# Nanobody substitutions against TusB

The target is the sulfurtransferase complex subunit TusB from Pseudomonas.

Target sequence: MTTLHLFSRSPLLDAGALDGLSWVRGEDTVLLTGAAVEALRPGSVAAERLAQLPAEATLYALAEDVQARRLQAERTVTLIDYPTFVDLSVSCAKVISWT

Starting nanobody, numbered sequentially along the chain: QVQLVESGGGLVQAGGSLRLSCAASGFTSPDEISAWFRRAPGKEREFVAAIFWIGGRIYYTDSVKGRFTISRDHAKNTVSLQMNSLRPEDTAVYYCARLIYDEEEDHDDMRWYWGQGTRVTVSA

The two are predicted to dock like this:
Amino acid sequence: MTTLHLFSRSPLLDAGALDGLSWVRGEDTVLLTGAAVEALRPGSVAAERLAQLPAEATLYALAEDVQARRLQAERTVTLIDYPTFVDLSVSCAKVISWT
Amino acid sequence: QVQLVESGGGLVQAGGSLRLSCAASGFTSPDEISAWFRRAPGKEREFVAAIFWIGGRIYYTDSVKGRFTISRDHAKNTVSLQMNSLRPEDTAVYYCARLIYDEEEDHDDMRWYWGQGTRVTVSA
């Protein structure tokens, strides 16, 4: 059983926005929503923090939010839509919102 | 402990309407997501509709778009599904699911809570 970690605040505007990443365990899932998708910018401090996630962890981002900011998703992040997010989240044992 | 109770199901003829309600008790924490799922006889559970409290976004599965409307009443802490132009293929048990902050364990923790379901039967 996995925990779903939700991030919604911009790491560009709030230095603590991604502090919850330190709680991610190996089989957990991370979902970037809203302004948190800014963490996907190549070369950023935030992108480096994402690269330190456990190898078994799964990284998702909401496609709508990525597209709105014209970001190019890396191969290691899977873009999902909101209905898929709902289906995914009901299958997780616990959901943590890092707001 | 959180309890979700669905109501409003029943038997209706094709073309008719029903309004489902989902009331929550045993907590005061806000939802992050409120959703309806359904399970037809012999089929897997499927997503029907969801409302996201951040941003107020609403999503529907394709087969119900334009016929069903999800809504929430903050004052009554209820989530509703208005189902119009019902078809026999809408026959299912409908489940309310709500992602709610769990005040008893952690300020940031959330869990999905499920109702027991309400049966909707649409006759030809």

All structures and effects on binding described here are computed predictions, not laboratory measurements.

Round 1. Problem: With the starting nanobody as the template, how does R57->Y/R111->G fare? Solution: It is disfavored by the calculation. In CDR2, R57 forms a salt bridge with target E64 and a hydrogen bond to target Y82, while R111 in CDR3 bonds to the target backbone at A93. The variant cannot be placed reliably, perhaps because it gives up these polar anchors.

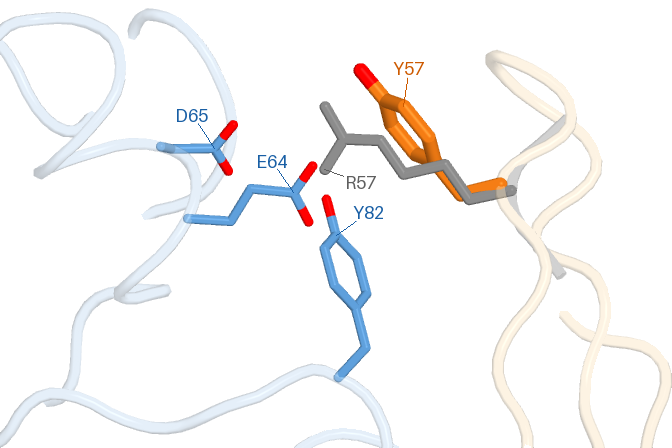
R57->Y near target E64, D65 and Y82, with the old side chain gray, the new one orange and target residues blue. These views use one predicted model apiece and draw its polar contacts as dashes; the discussion ignores those that don't recur across predictions.

Round 2. Problem: What follows from I33->L/H107->Y/M110->L? Solution: The variant is far inferior by the score. In the template, I33 in CDR1 touches target F85, M110 in CDR3 lies along target V95 and S97, and H107 has no steady partner. No dependable complex emerges, so the contacts cannot single out a cause.

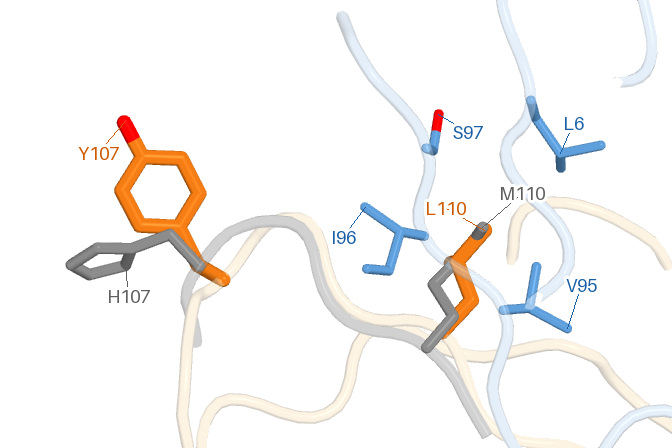
M110->L and H107->Y with target L6, V95, I96 and S97.

Round 3. Problem: What does Y59->K/L99->D do? Solution: It is expected to reduce affinity sharply. Y59 in CDR2 hydrogen-bonds to target E64 and rests against target Y82 and P83, while L99 in CDR3 meets target V95. The binding mode becomes uncertain, plausibly because charges are costly to bury against these largely nonpolar surfaces.

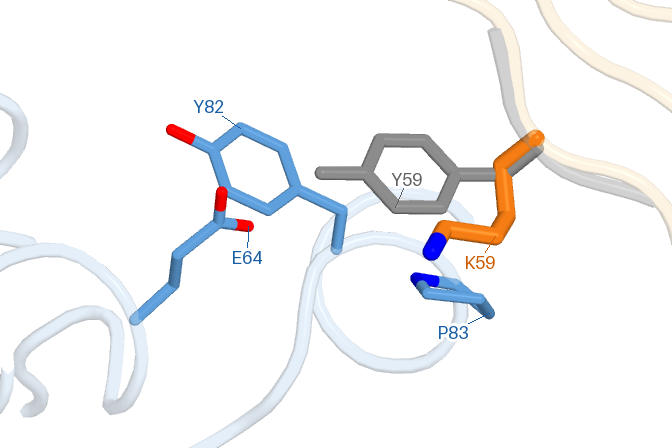
Y59->K, laid onto the template's pose, with target E64, Y82 and P83.

Round 4. Problem: How does F52->Y/R57->I in CDR2 compare with the template? Solution: It is inferior by the score. F52 covers Y82, F85 and V86 on a target helix, whereas tyrosine keeps only Y82, possibly because its hydroxyl suits the hydrophobic patch poorly. I57 still touches target Y82 but cannot pair with target E64.

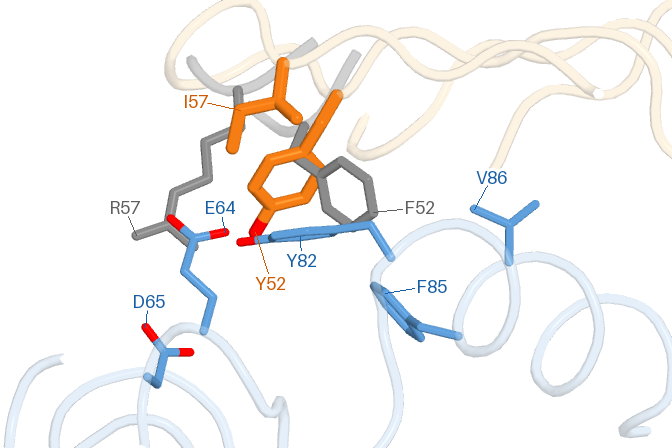
F52->Y and R57->I with target E64, Y82, F85 and V86.

Round 5. Problem: What is the effect of Y59->V/D109->E? Solution: The pair is favored by the calculation and enters the template. V59 keeps target Y82 but gives up target E64 and P83. In CDR3, E109 preserves the packing and salt bridge with target K94. The longer acid may reach that lysine more comfortably, but the contacts do not explain the gain.

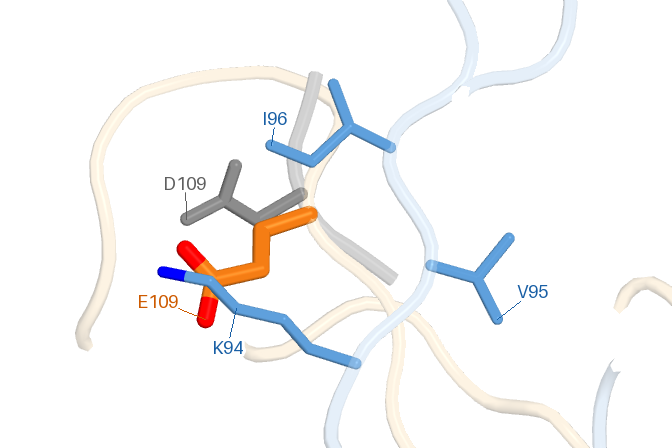
D109->E with target K94, V95 and I96.

Round 6. Problem: How does F52->L/R57->S fare? Solution: The calculation strongly disfavors it. L52 touches target Y82 but loses F85 and V86, and S57 makes no lasting contact, forfeiting the salt bridge to target E64. Both side chains may be too short to span this site.

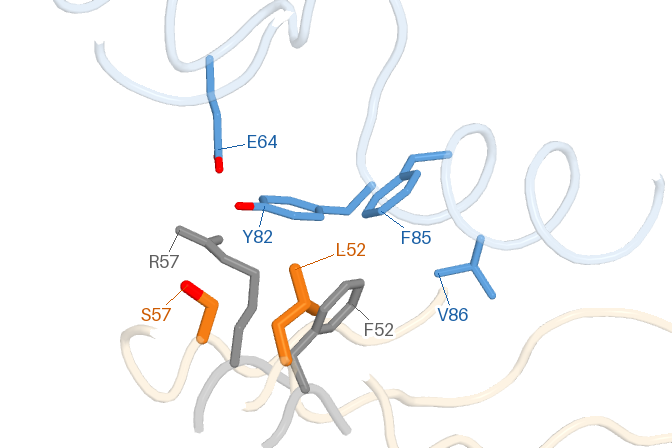
F52->L and R57->S with target E64, Y82, F85 and V86.

Round 7. Problem: What comes of R57->K/D108->Y/W112->K? Solution: These substitutions are expected to enhance affinity and are carried forward. K57 retains the salt bridge to target E64. In CDR3, Y108 keeps the backbone hydrogen bond with target S97 and adds packing against target T99. K112 gives up tryptophan's packing on target V86 and S89, but still touches V90 and bonds to the target backbone at C92 as well as S89. Its amine may suit the carbonyls at this helix end, though credit cannot be assigned. Elsewhere, binder L99 shifts from target V95 to V90, Y101 reaches target S97, H107 reaches target I96, and E109 loses its salt bridge.

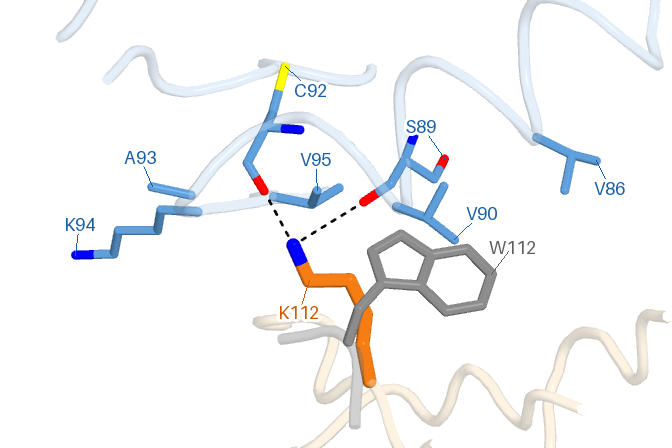
W112->K with target V86, S89, V90 and C92 through V95.

Round 8. Problem: Where does V59->Y/Y108->L stand? Solution: It is superior by the score and becomes the template. Y59 regains its hydrogen bond to target E64 and its contact with target P83. L108 lets go of target T99 but keeps the backbone bond with target S97. The restored tyrosine may drive the gain, which would suggest that round 5 advanced despite V59.

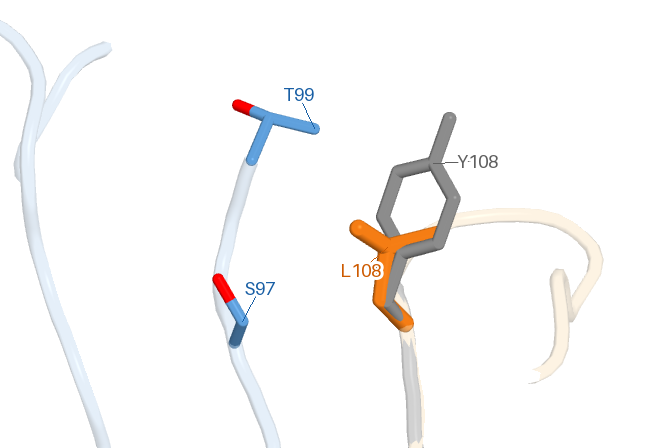
Y108->L with target S97 and T99.

Round 9. Problem: What does H107->F/M110->R/K112->I do in CDR3? Solution: A large reduction in affinity is expected. F107 still meets target I96 and W98, and R110 still pairs with target V95, though it brings charge to a nonpolar spot. I112 touches target V90 but lacks the amine that bonds to the target backbone at S89 and C92, a plausible cost.

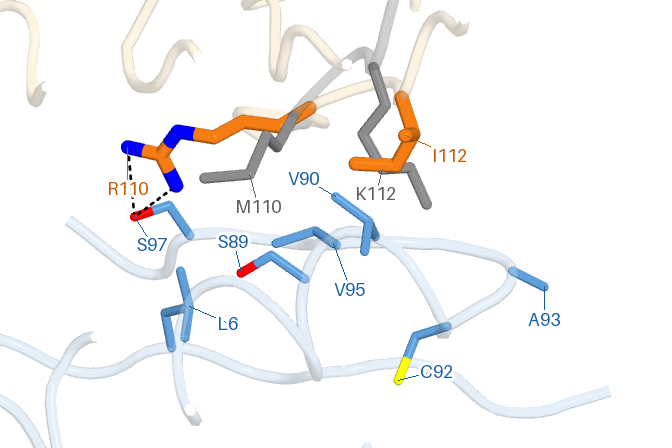
M110->R and K112->I with target L6, S89, V90, C92 and V95.

Round 10. Problem: How does F52->W/H107->A/M110->F compare? Solution: It is far inferior by the score. W52 and F110 keep their predecessors' partners, but A107 loses target I96 and W98. Contacts also shift elsewhere, with binder L99 leaving target V90 and binder Y101 leaving target S97. Lost packing at 107 or added bulk at 52 and 110 could be responsible.

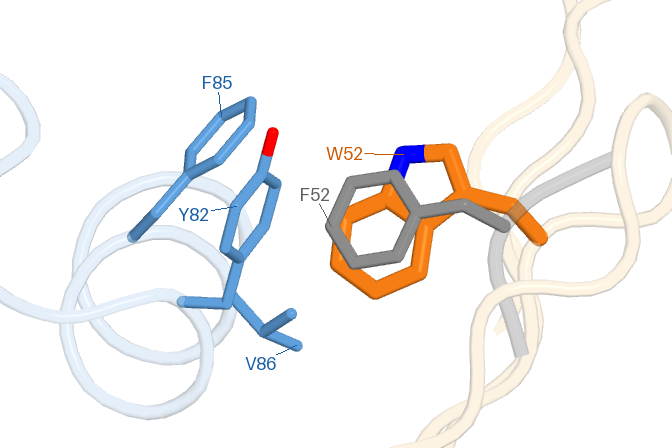
F52->W with target Y82, F85 and V86.

Round 11. Problem: What follows from Y101->H/H107->Y/E109->F in CDR3? Solution: The calculation disfavors it. F109 touches target I96 as well as K94, but H101 only grazes target S97, and Y107 loses target I96 and W98. Binder K112 also drops its bond to target S89. These losses apparently outweigh the new packing.

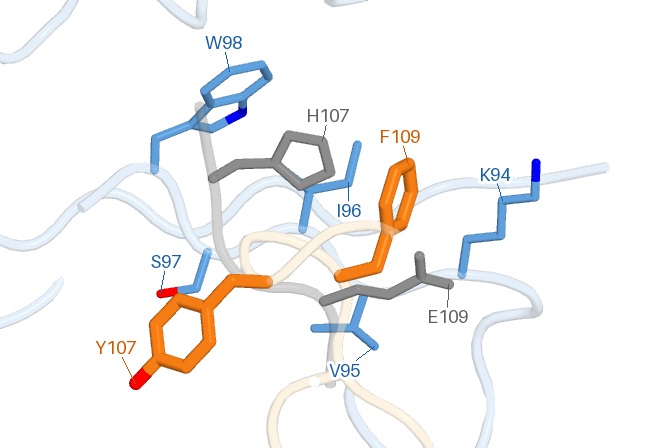
E109->F and H107->Y with target K94 through W98.

Round 12. Problem: What is the effect of L99->S/H107->L? Solution: Affinity is expected to fall steeply. In the template, L99 rests on target V90 and H107 on target I96 and W98. The variant has no trustworthy placement, so one can only infer that small, polar serine or the loss of the histidine ring undermines this packing.

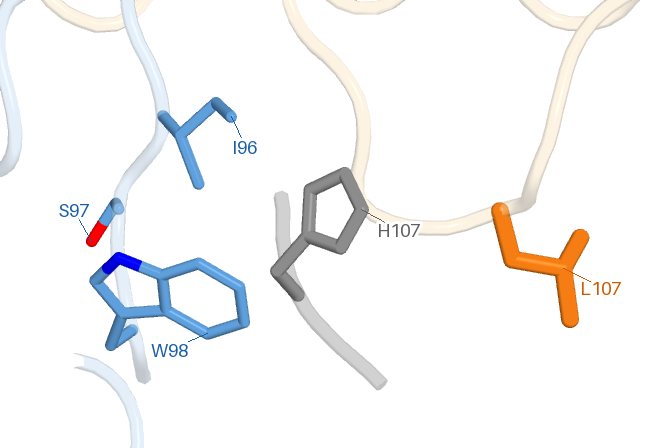
H107->L, laid onto the template's pose, with target I96, S97 and W98.

Round 13. Problem: How does F52->Y/Y101->Q/L108->E fare? Solution: It is strongly disfavored by the calculation. As in round 4, Y52 loses target F85 and V86, and Q101 no longer holds target S97. E108 gains packing and a hydrogen bond with target T99, but contact at the chain's end seems poor compensation for the lost aromatic packing.

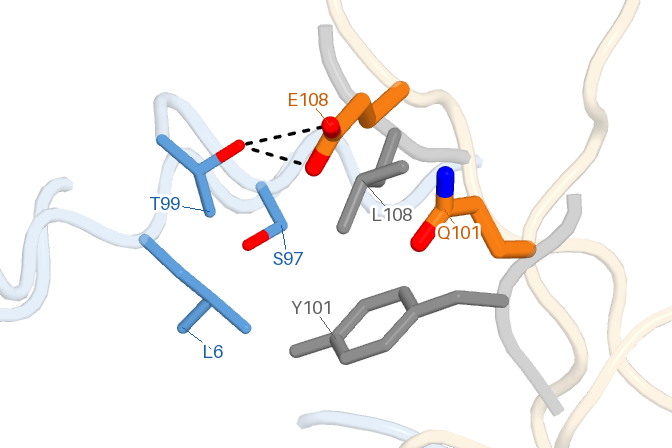
L108->E and Y101->Q with target L6, S97 and T99.

Round 14. Problem: What comes of L99->G/Y101->S/L108->E? Solution: The result is far inferior by the score. The side chains that cover target V90 and S97 are cut back, and no reliable complex is predicted. Since E108 preserves the backbone pairing in round 13, the truncations at 99 and 101 are the likelier cause.

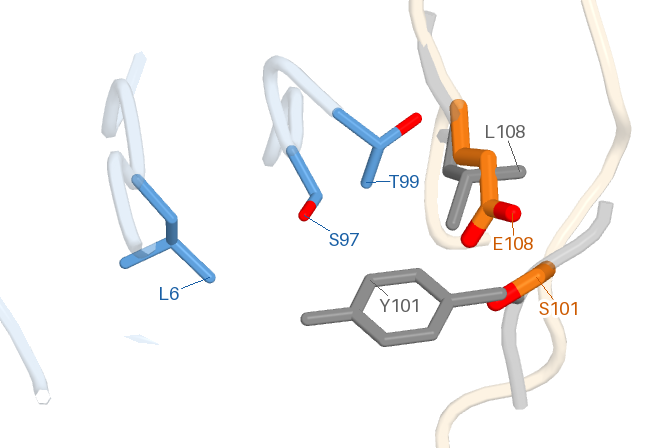
L108->E and Y101->S with target L6, S97 and T99.

Round 15. Problem: Where does H107->L/K112->I stand? Solution: It is expected to reduce affinity greatly. L107 fails to hold target I96 and W98, and I112 again keeps target V90 without the bonds to the target backbone at S89 and C92. Hydrophobic character alone appears insufficient for this pair of positions.

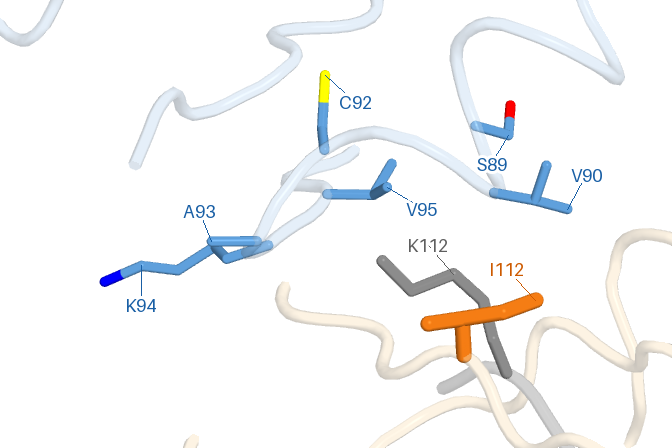
K112->I with target S89, V90 and C92 through V95.

Round 16. Problem: What does L99->V/Y101->T do? Solution: The calculation disfavors it by a wide margin. V99 only brushes target S89 and V90, and T101 loses target S97. Valine is still nonpolar, so reach and shape probably matter here, although the substitutions are not tested separately.

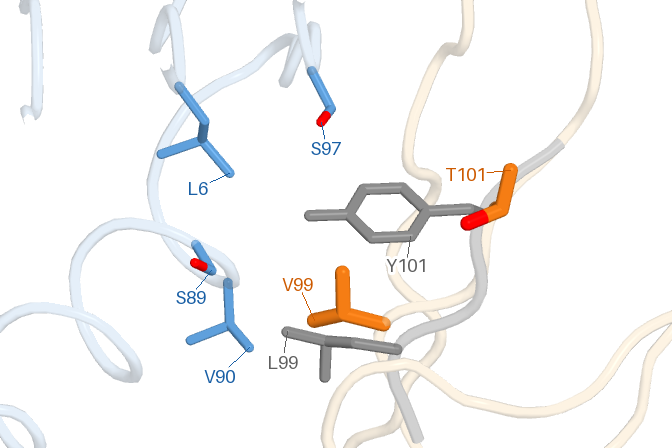
L99->V and Y101->T with target L6, S89, V90 and S97.

Round 17. Problem: How does I54->N/M110->L compare? Solution: It is about level by the score, and the template stays. Neither residue at CDR2 position 54 steadily touches the target, and L110 reproduces methionine's backbone bond and packing with target V95. This hints that round 2 suffers from its other substitutions, though the template there differs.

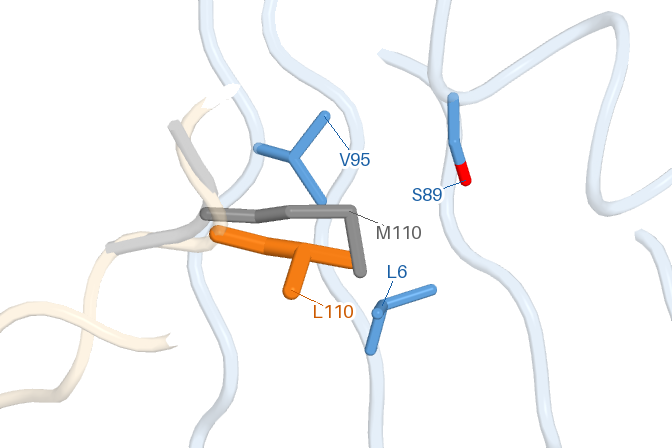
M110->L with target L6, S89 and V95.

The best design is the template from round 8, far superior to the start by the score and with a confidently predicted interface. Its net substitutions are R57->K/D108->L/D109->E/W112->K.

Final sequence: QVQLVESGGGLVQAGGSLRLSCAASGFTSPDEISAWFRRAPGKEREFVAAIFWIGGKIYYTDSVKGRFTISRDHAKNTVSLQMNSLRPEDTAVYYCARLIYDEEEDHLEMRKYWGQGTRVTVSA

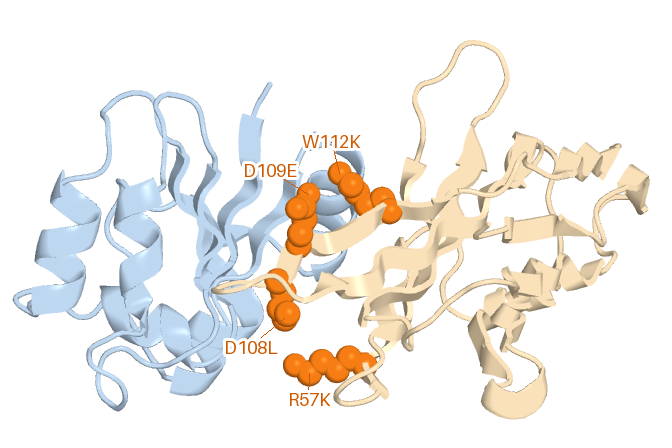
The final complex, with the target pale blue, the binder pale orange and side chains that differ from the start as orange spheres.

The predictions favor a binder that covers the target helix from Y82 to V90 with nonpolar side chains: framework F37, F47 and W114, together with I33, F52 and L99. Beside this patch, they favor a positive residue at binder position 57 and tyrosine at 59, both engaging target E64, and lysine at 112 to bond with the target backbone at the helix end.

Along the target's last strand, binder positions 108 and 110 pair through their backbones with target S97 and V95. Position 108 accepts varied side chains, while methionine or leucine suits 110. The favored neighbors are E109 against target K94, Y101 against target S97, and H107 against target I96 and W98.

Because every round combines substitutions, these preferences remain inferences. With that caution, the predictions argue against replacing binder F52 or H107, shrinking L99 or Y101, removing the charge at 57, or putting isoleucine at 112.